A valine on one of the target's strands offers a binder two things to hold: a nonpolar side chain and a backbone available for hydrogen bonding. Near it lie small alanines and glycines, several glutamates and a helix. The target is a Pseudomonas protein containing a HicB-like antitoxin domain, and the binder is a 124-residue nanobody. Every structure and every shift in binding described here is computed, not measured.

Target sequence: MHYPIIIEWGDERTAPGIEIPDIPGAVTAGATFEEAYDAAIEIVQTLLQKIRAEGLQIPLPTSVNKHRDNPEFAGRGWGMLKI

Starting nanobody: QVQLVESGGGSVQAGGSLRLSCAASGSTLSNYVMAWFRQAPGKGREGVAVILPNGKTFDAVKGRFTISQDNAKNTLYLQMNSLKPEDTAMYYCAAIDKDISKGVFILPFSFDYWGQGTQVTVSS

Structure prediction before any mutation:
Amino acid sequence: MHYPIIIEWGDERTAPGIEIPDIPGAVTAGATFEEAYDAAIEIVQTLLQKIRAEGLQIPLPTSVNKHRDNPEFAGRGWGMLKI
Amino acid sequence: QVQLVESGGGSVQAGGSLRLSCAASGSTLSNYVMAWFRQAPGKGREGVAVILPNGKTFDAVKGRFTISQDNAKNTLYLQMNSLKPEDTAMYYCAAIDKDISKGVFILPFSFDYWGQGTQVTVSS
């Protein structure tokens, strides 16, 4: 499965991080982008396992274009997270 | 073991600002990953912002909220600007007692220490 992700690269004051719009609450940050990316993979796997264990439907990925049409996400950088 | 107490909540009109404080005791904040979470009625707790031990921050509520920390006062802050009715929630500060060399999950199950919360109400 491929989830669209919002990428924050960070700068002198802000940490790099990743948000996953299709998975509510799935946000990671790290000292480096690579750390945030690795944490995002781990968190998505953990969240999906918890959702399945509760007998709930897992959130399915949607297209990045659907999210880019949302004004809240205007001007954001995008990537994909393969699970 | 750290104890956390939030303050600064209240009622404000849309477009207004509030500054939340989280006073810590029993331990120093500089060795923790500190975060703000919020819980709206009928919803789960969600991450708002985090500050890492290296001083860098990540803001999940894009561009309106700023997390900061004053280590001399052992206090965490959340500056909330351009408030909207959807920001109405109980706000919690939280801490995780770990040296991190890897990324942090901004999710409730990742944090070990929690305050009691402070209510923020934004009217239209």

Numbering runs sequentially along each chain. At the start, the binder's CDR2 loop meets the target's strands and the loop around target R13, while CDR3 runs beside target V27 and A29 and reaches the helix. Each step changes the binder and is compared with the parent sequence, the best design up to that point.

## Step 1: Position 52

Is the L52T variant a stronger binder than the parent sequence? No, it is predicted to be weaker. Binder L52 in CDR2 rests against target G30, whereas the threonine variant cannot be placed with confidence. A glycine leaves room for a neighbouring side chain, and threonine may be too short and polar to fill it.

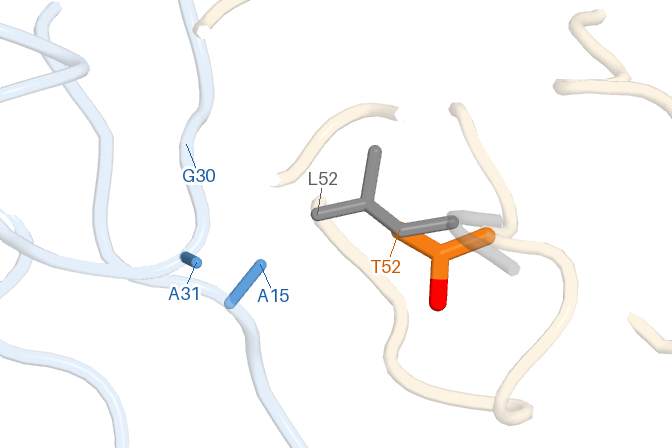
L52T beside target A15, G30 and A31, with the old side chain gray, the new one orange and target residues blue. Dashes in these pictures mark polar contacts in a single prediction; the description keeps to bonds found in a majority of the models.

## Step 2: Positions 57 and 102

If we introduce T57V+K102Q, should we expect improvement? No, expect no meaningful change. Binder residue 57 bonds to target R13 and A15 from backbone to backbone, which valine does equally well while adding a touch on target T14. In CDR3, residue 102 only grazes target E35, whether lysine or glutamine.

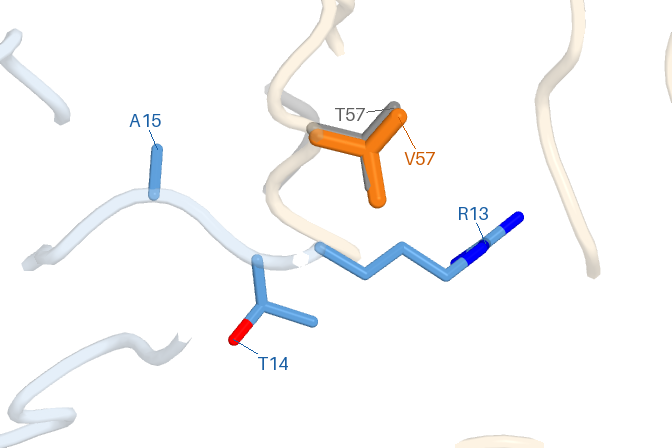
T57V with target R13, T14 and A15.

## Step 3: Positions 56 and 107

Is K56D+L107Y harmful or helpful to the complex? Harmful, the model predicts, and it finds no reliable arrangement. In the parent sequence, binder K56 hydrogen-bonds to the backbone of target D11 and lies along target R13, T14 and A15. Binder L107 meets target G25, I43 and L47. Aspartate near target D11 and E12 could be repelled, but this pair alone cannot assign the blame.

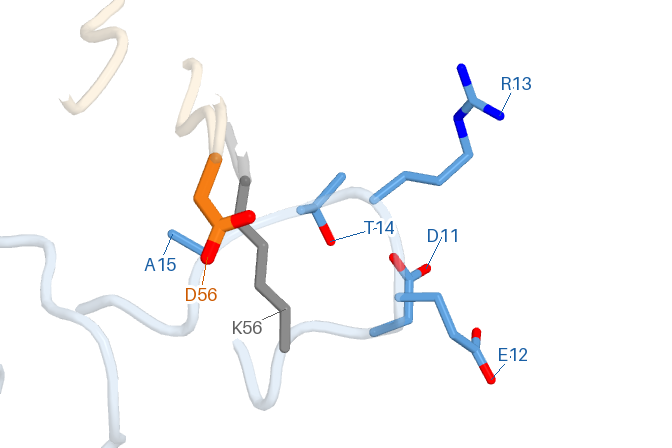
K56D at the target loop from D11 to A15.

## Step 4: Position 107

Would you expect L107Y alone to destabilise the complex? No, predicted stability stays about the same. The tyrosine keeps target G25 and L47 as neighbours, though it loses I43. Since the ring is tolerated, suspicion for the previous step falls on K56D.

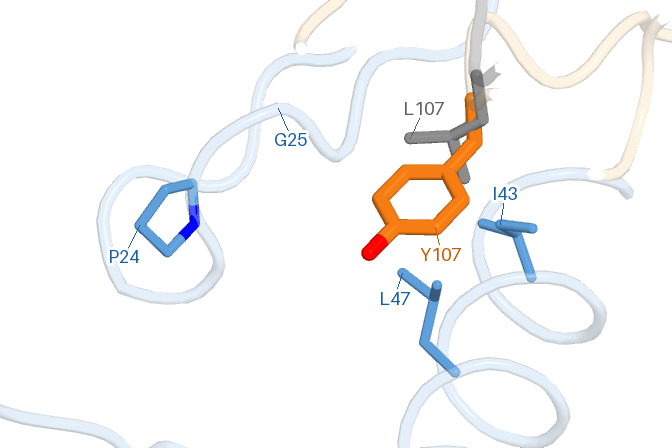
L107Y among target P24, G25, I43 and L47.

## Step 5: Positions 52 and 101

In the model, does L52R+S101D tighten or loosen the complex? It loosens it, leaving the docking uncertain. Arginine puts a long, charged chain where leucine covers target G30. Aspartate brings negative charge to a CDR3 position that skims target E35. Either could be responsible.

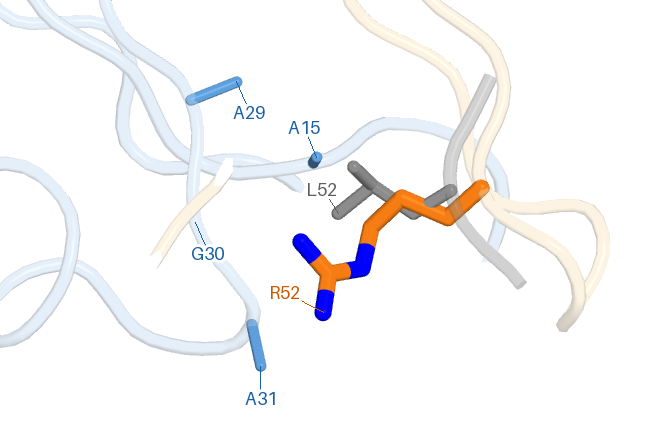
L52R near target A15, A29, G30 and A31.

## Step 6: Position 58

Does F58W make a stronger binder? No, the prediction is about equivalent. Binder F58 in CDR2 spreads across target E8, P16, G17, E19, V27 and A29, while tryptophan keeps only V27. The contacts do not explain why that loss costs so little.

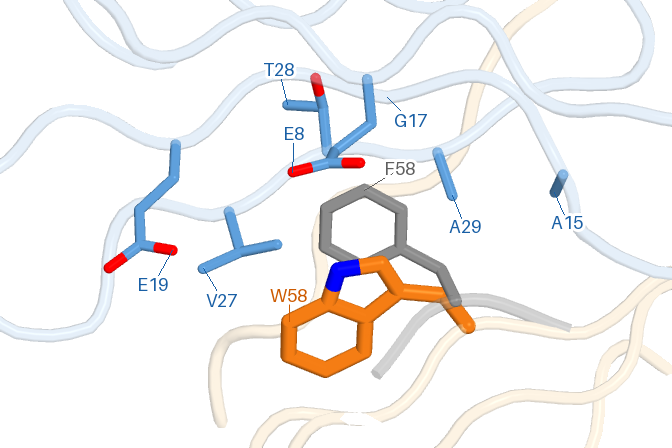
F58W over target E8, G17, E19, V27 and A29.

## Step 7: Position 106

Should we expect I106L to improve the binder? Yes, improvement is expected, and this becomes the parent sequence. Both residues lie against target V27 and bond to its backbone, while nearby binder V104 gives up some contact with target A29. No new contact explains the gain. Perhaps leucine, which branches farther from the backbone, sits more comfortably on the valine.

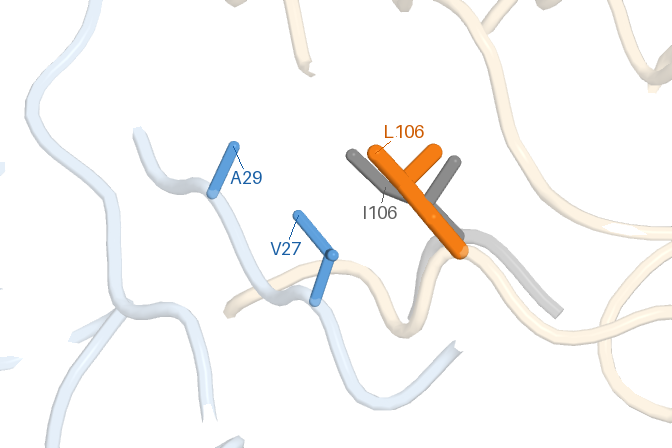
I106L beside target V27 and A29.

## Step 8: Positions 57 and 106

Does T57W+L106Q help or harm? It is predicted to harm. Binder W57 retains the backbone bonds to target R13 and A15 and also reaches T14. Binder Q106, however, loses the backbone bond to target V27 and scarcely reaches that residue. A polar group replacing a hydrophobic one is the likelier cause, though neither change is tested alone.

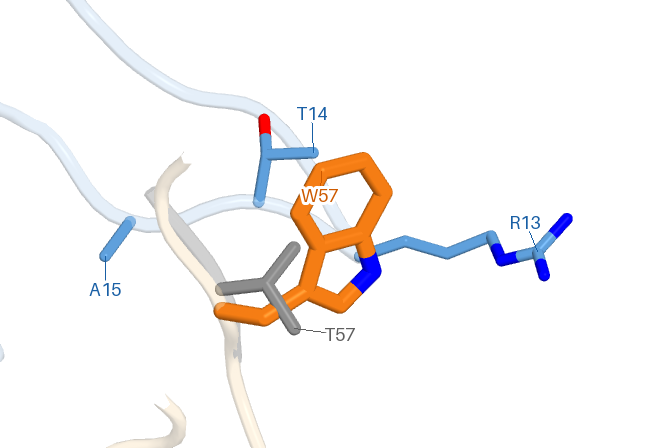
T57W alongside target R13, T14 and A15.

## Step 9: Positions 52 and 105

Would you expect L52I+F105H to destabilise the complex? No, it is likely stabilised, and both changes are carried forward. Binder I52 adds target A29 to the A15 and G30 that leucine now touches. In CDR3, H105 keeps phenylalanine's place against target A39, E42 and I43 and adds a hydrogen bond to E42. A polar ring plausibly suits this partly charged helix face, but the credit belongs to the pair.

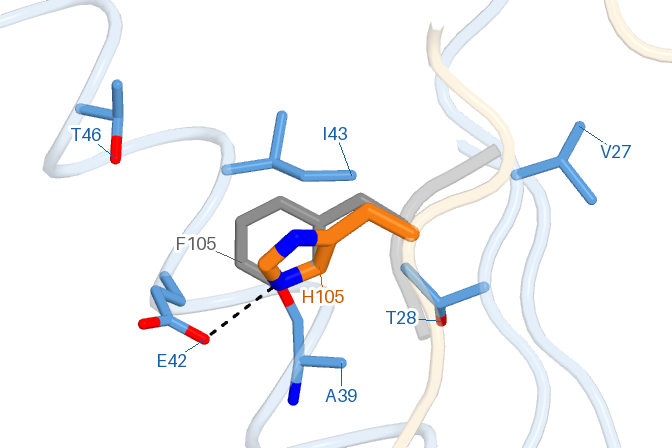
F105H against target A39, E42, I43 and T46.

## Step 10: Positions 52 and 58

Does I52L+F58W tighten or loosen the modelled complex? Neither, it is about unchanged. Binder L52 keeps only target G30, and W58 touches just target E19 and V27. With F58W already neutral alone, leucine and isoleucine seem nearly interchangeable at 52, which hints that histidine matters more in the previous step.

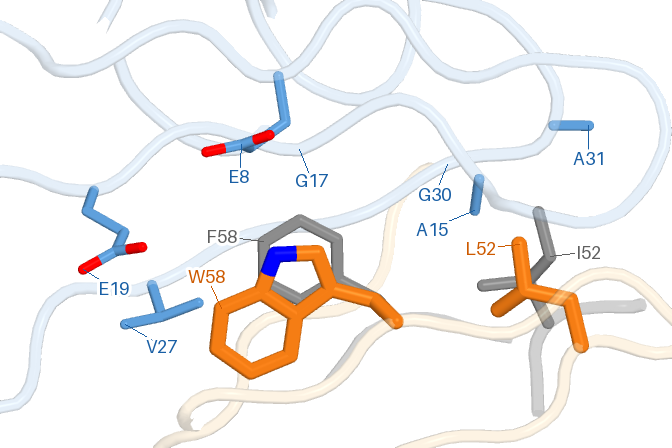
I52L+F58W with target E8, A15, E19, V27 and G30.

## Step 11: Positions 52 and 103

Is I52V+G103Q stronger than the parent sequence? No, it is predicted to be weaker. Binder V52 still meets target A15, A29 and G30. Binder G103 in CDR3 sits lightly by target A29, G30, E35 and A39, and glutamine presses against A39. Contacts even appear elsewhere, so they do not explain the decline. The loop may need glycine's small size or flexibility.

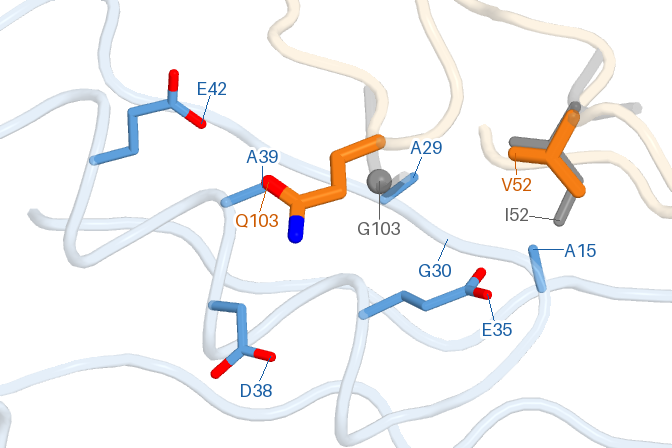
I52V+G103Q near target A15, A29, G30, E35 and A39.

## Step 12: Positions 57 and 104

If we introduce T57A+V104W, should the binder improve? No, expect a large decline. Both positions keep their backbone bonds, binder 57 to target R13 and A15 and binder 104 to target A29. The tryptophan now leans on target A29 and G30, while binder I52 loses A29 and binder H105 loses A39 and its bond to E42. This looks like a bulky ring displacing its neighbours, although T57A may contribute.

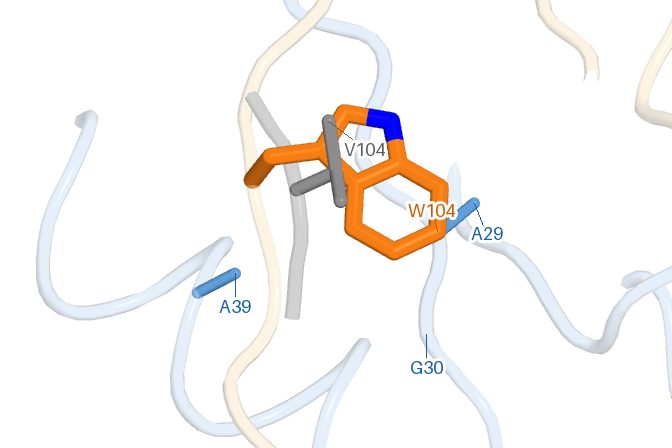
V104W next to target A29, G30 and A39.

## Step 13: Positions 58 and 100

Is F58Y+I100T harmful or helpful? Helpful, by prediction, so both enter the parent sequence. Binder Y58 keeps phenylalanine's broad footprint and adds a hydrogen bond to target E19, as a hydroxyl near a carboxylate can. Binder residue 100 in CDR3 remains marginal to target E35. Farther along, binder L107 gains target L47, and binder F109 gains target T46 and K50. The new bond is an appealing explanation, but it is not isolated.

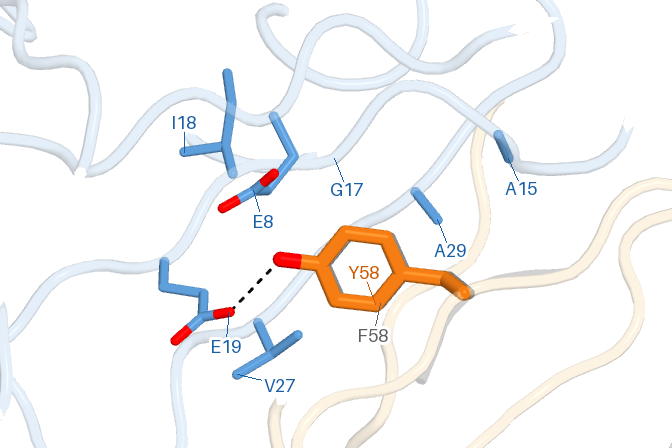
F58Y with target E8, G17, E19, V27 and A29.

## Step 14: Positions 107 and 109

Would you expect L107Y+F109E to destabilise the complex? No, the model finds it stabilised, and we keep both. Binder Y107 covers target G25, I43 and L47, as leucine does. At CDR3 position 109, phenylalanine's contact with target I43, T46, L47 and K50 gives way to a salt bridge with K50. L107Y alone is neutral on an earlier parent sequence, so the charge pair is the likelier source of the gain.

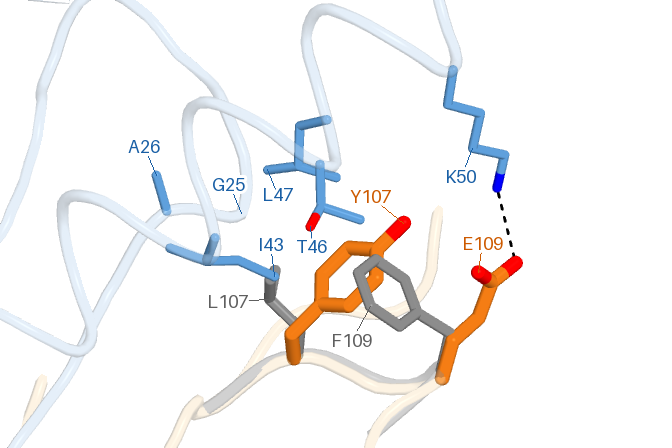
L107Y+F109E by target G25, I43, T46, L47 and K50.

## Step 15: Positions 52 and 57

In the model, does I52P+T57Y tighten or loosen the complex? It loosens it greatly. Binder P52 retains target A15, A29 and G30, and Y57 keeps its backbone bonds while leaning on target R13 and T14. Elsewhere, binder Y58 loses some contact with target E19, and binder Y107 leaves target G25. These small losses hardly explain the drop. Proline may strain CDR2, or the added ring may fit poorly.

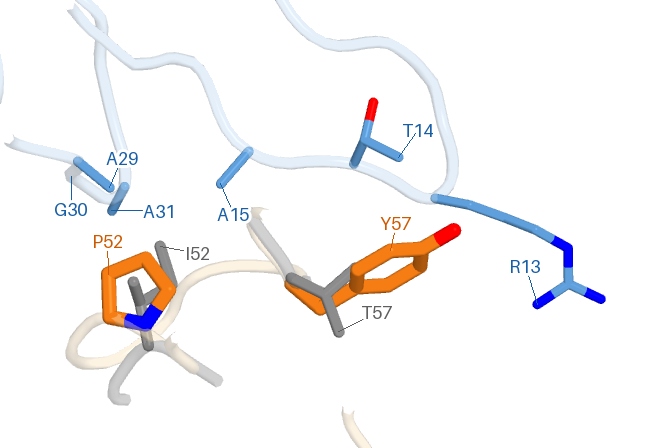
I52P+T57Y with target R13, T14, A15, A29 and G30.

## Step 16: Positions 58 and 103

Is the Y58E+G103L variant a stronger binder? No, it is predicted to be far weaker, with no dependable placement. Glutamate removes the ring over target V27 and A29 and puts negative charge near target E8 and E19. Leucine adds bulk where binder G103 sits between the target's strand and helix. Repulsion and crowding are both plausible.

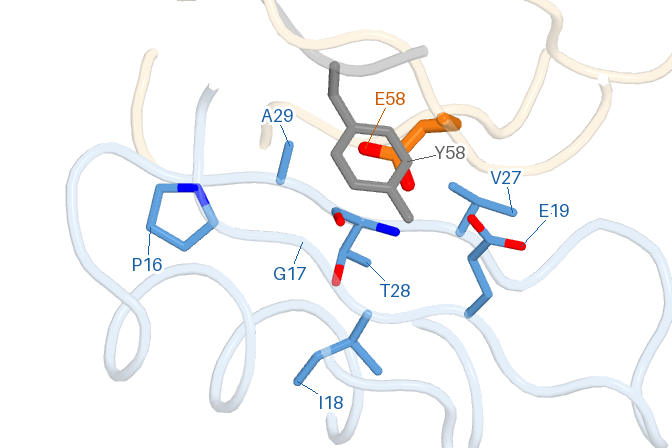
Y58E, laid onto the earlier design's pose, near target G17, E19, V27 and A29.

## Step 17: Position 58

Should we expect Y58K to improve binding? No, expect a decline. Binder K58 forms salt bridges with target E8 and E19 and still touches G17, V27 and A29, but it also approaches positively charged target R76. Binder H105 loses contact with target E42 and a bond to the backbone of target A39. Opposite charges apparently cannot replace an aromatic ring here.

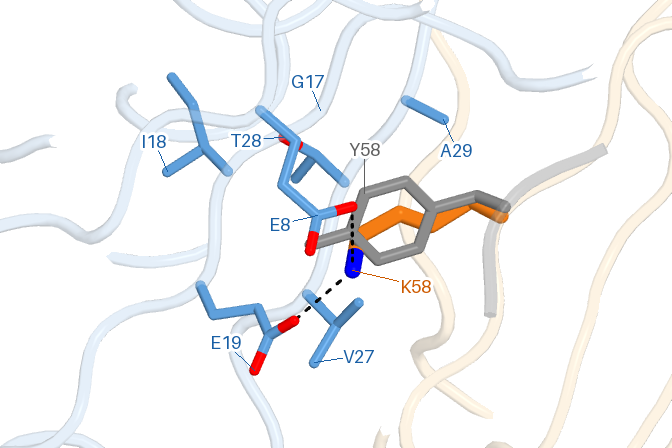
Y58K among target E8, G17, E19, V27 and A29.

## Step 18: Positions 52 and 54

Is I52V+N54F harmful or helpful? Very harmful, according to the model, and the binder shifts on the target. Binder V52 leaves target A15, A29 and G30 for E8. In CDR2, N54 only brushes target A31, and phenylalanine finds no lasting partner. Binder K62, a framework residue, loses contact with target R76, and binder Y107 with target G25. Valine holds its place in step 11, so N54F may drive the shift.

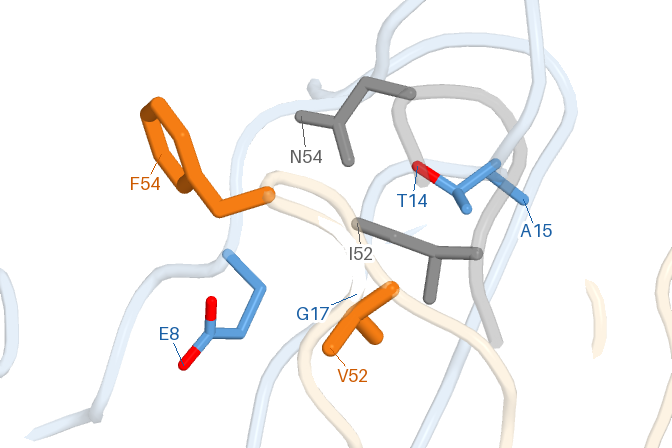
I52V+N54F near target E8, T14, A15 and G17, with the old binder laid onto the new pose.

## Step 19: Positions 56 and 102

Would you expect K56N+K102Y to destabilise the complex? Yes, that is the prediction. Binder N56 still lies along target R13, T14 and A15, but its hydrogen bond moves from the backbone of target D11 to that of E12. Binder Y102 settles against target E35. Both changes remove positive charge near acidic residues, which may outweigh the added contact.

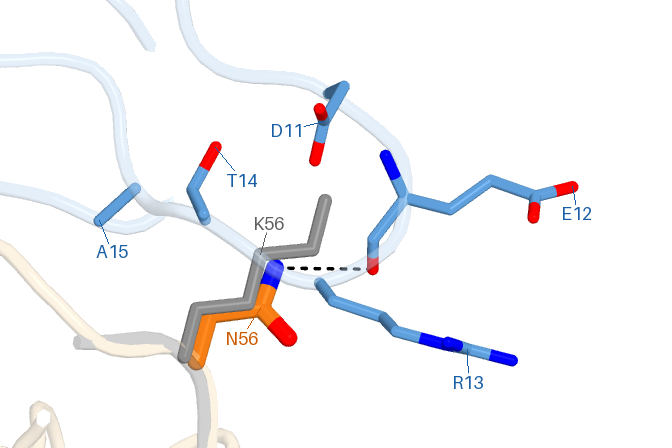
K56N at the target loop from D11 to A15.

## What this target asks of a binder

The best design comes from step 14 and carries L52I+F58Y+I100T+F105H+I106L+L107Y+F109E. It is predicted to bind far better than the start, with a confidently modelled interface.

Final nanobody: QVQLVESGGGSVQAGGSLRLSCAASGSTLSNYVMAWFRQAPGKGREGVAVIIPNGKTYDAVKGRFTISQDNAKNTLYLQMNSLKPEDTAMYYCAAIDKDTSKGVHLYPESFDYWGQGTQVTVSS

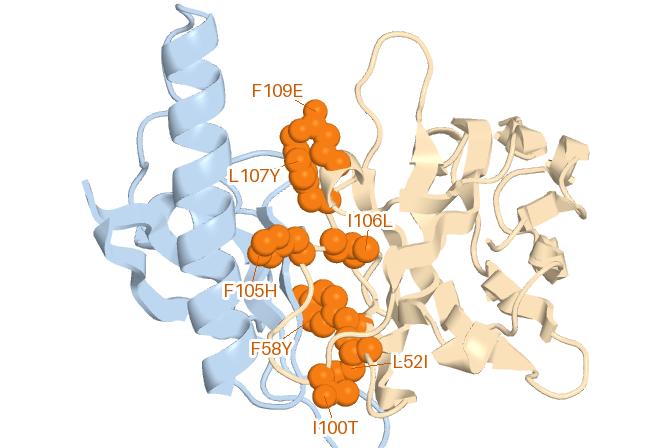
The final complex, with the target pale blue, the binder pale orange and side chains that differ from the start as orange spheres.

The predictions favor a foundation of backbone bonds: binder 57 with target R13 and A15, binder 104 with target A29, and binder 106 with target V27. On that foundation, they favor leucine at 106 and isoleucine or leucine at 52, over target G30. Position 58 suits an aromatic ring, and the best design uses tyrosine to reach target E19.

Around the edges, the favored design matches the target's polar groups, with binder K56 at the D11 loop, K62 by E8, H105 at E42 and E109 at K50. Binder 107 accepts leucine or tyrosine near target L47.

The predictions argue against threonine at 52 and a charged residue in place of the ring at 58. With less certainty, since these changes come in pairs, they discourage arginine or proline at 52, replacing K56, a polar residue at 106, and added bulk at 54, 103 or 104. In these models, extra contact alone is a poor guide, and a side chain does best when it suits its neighbours without displacing them.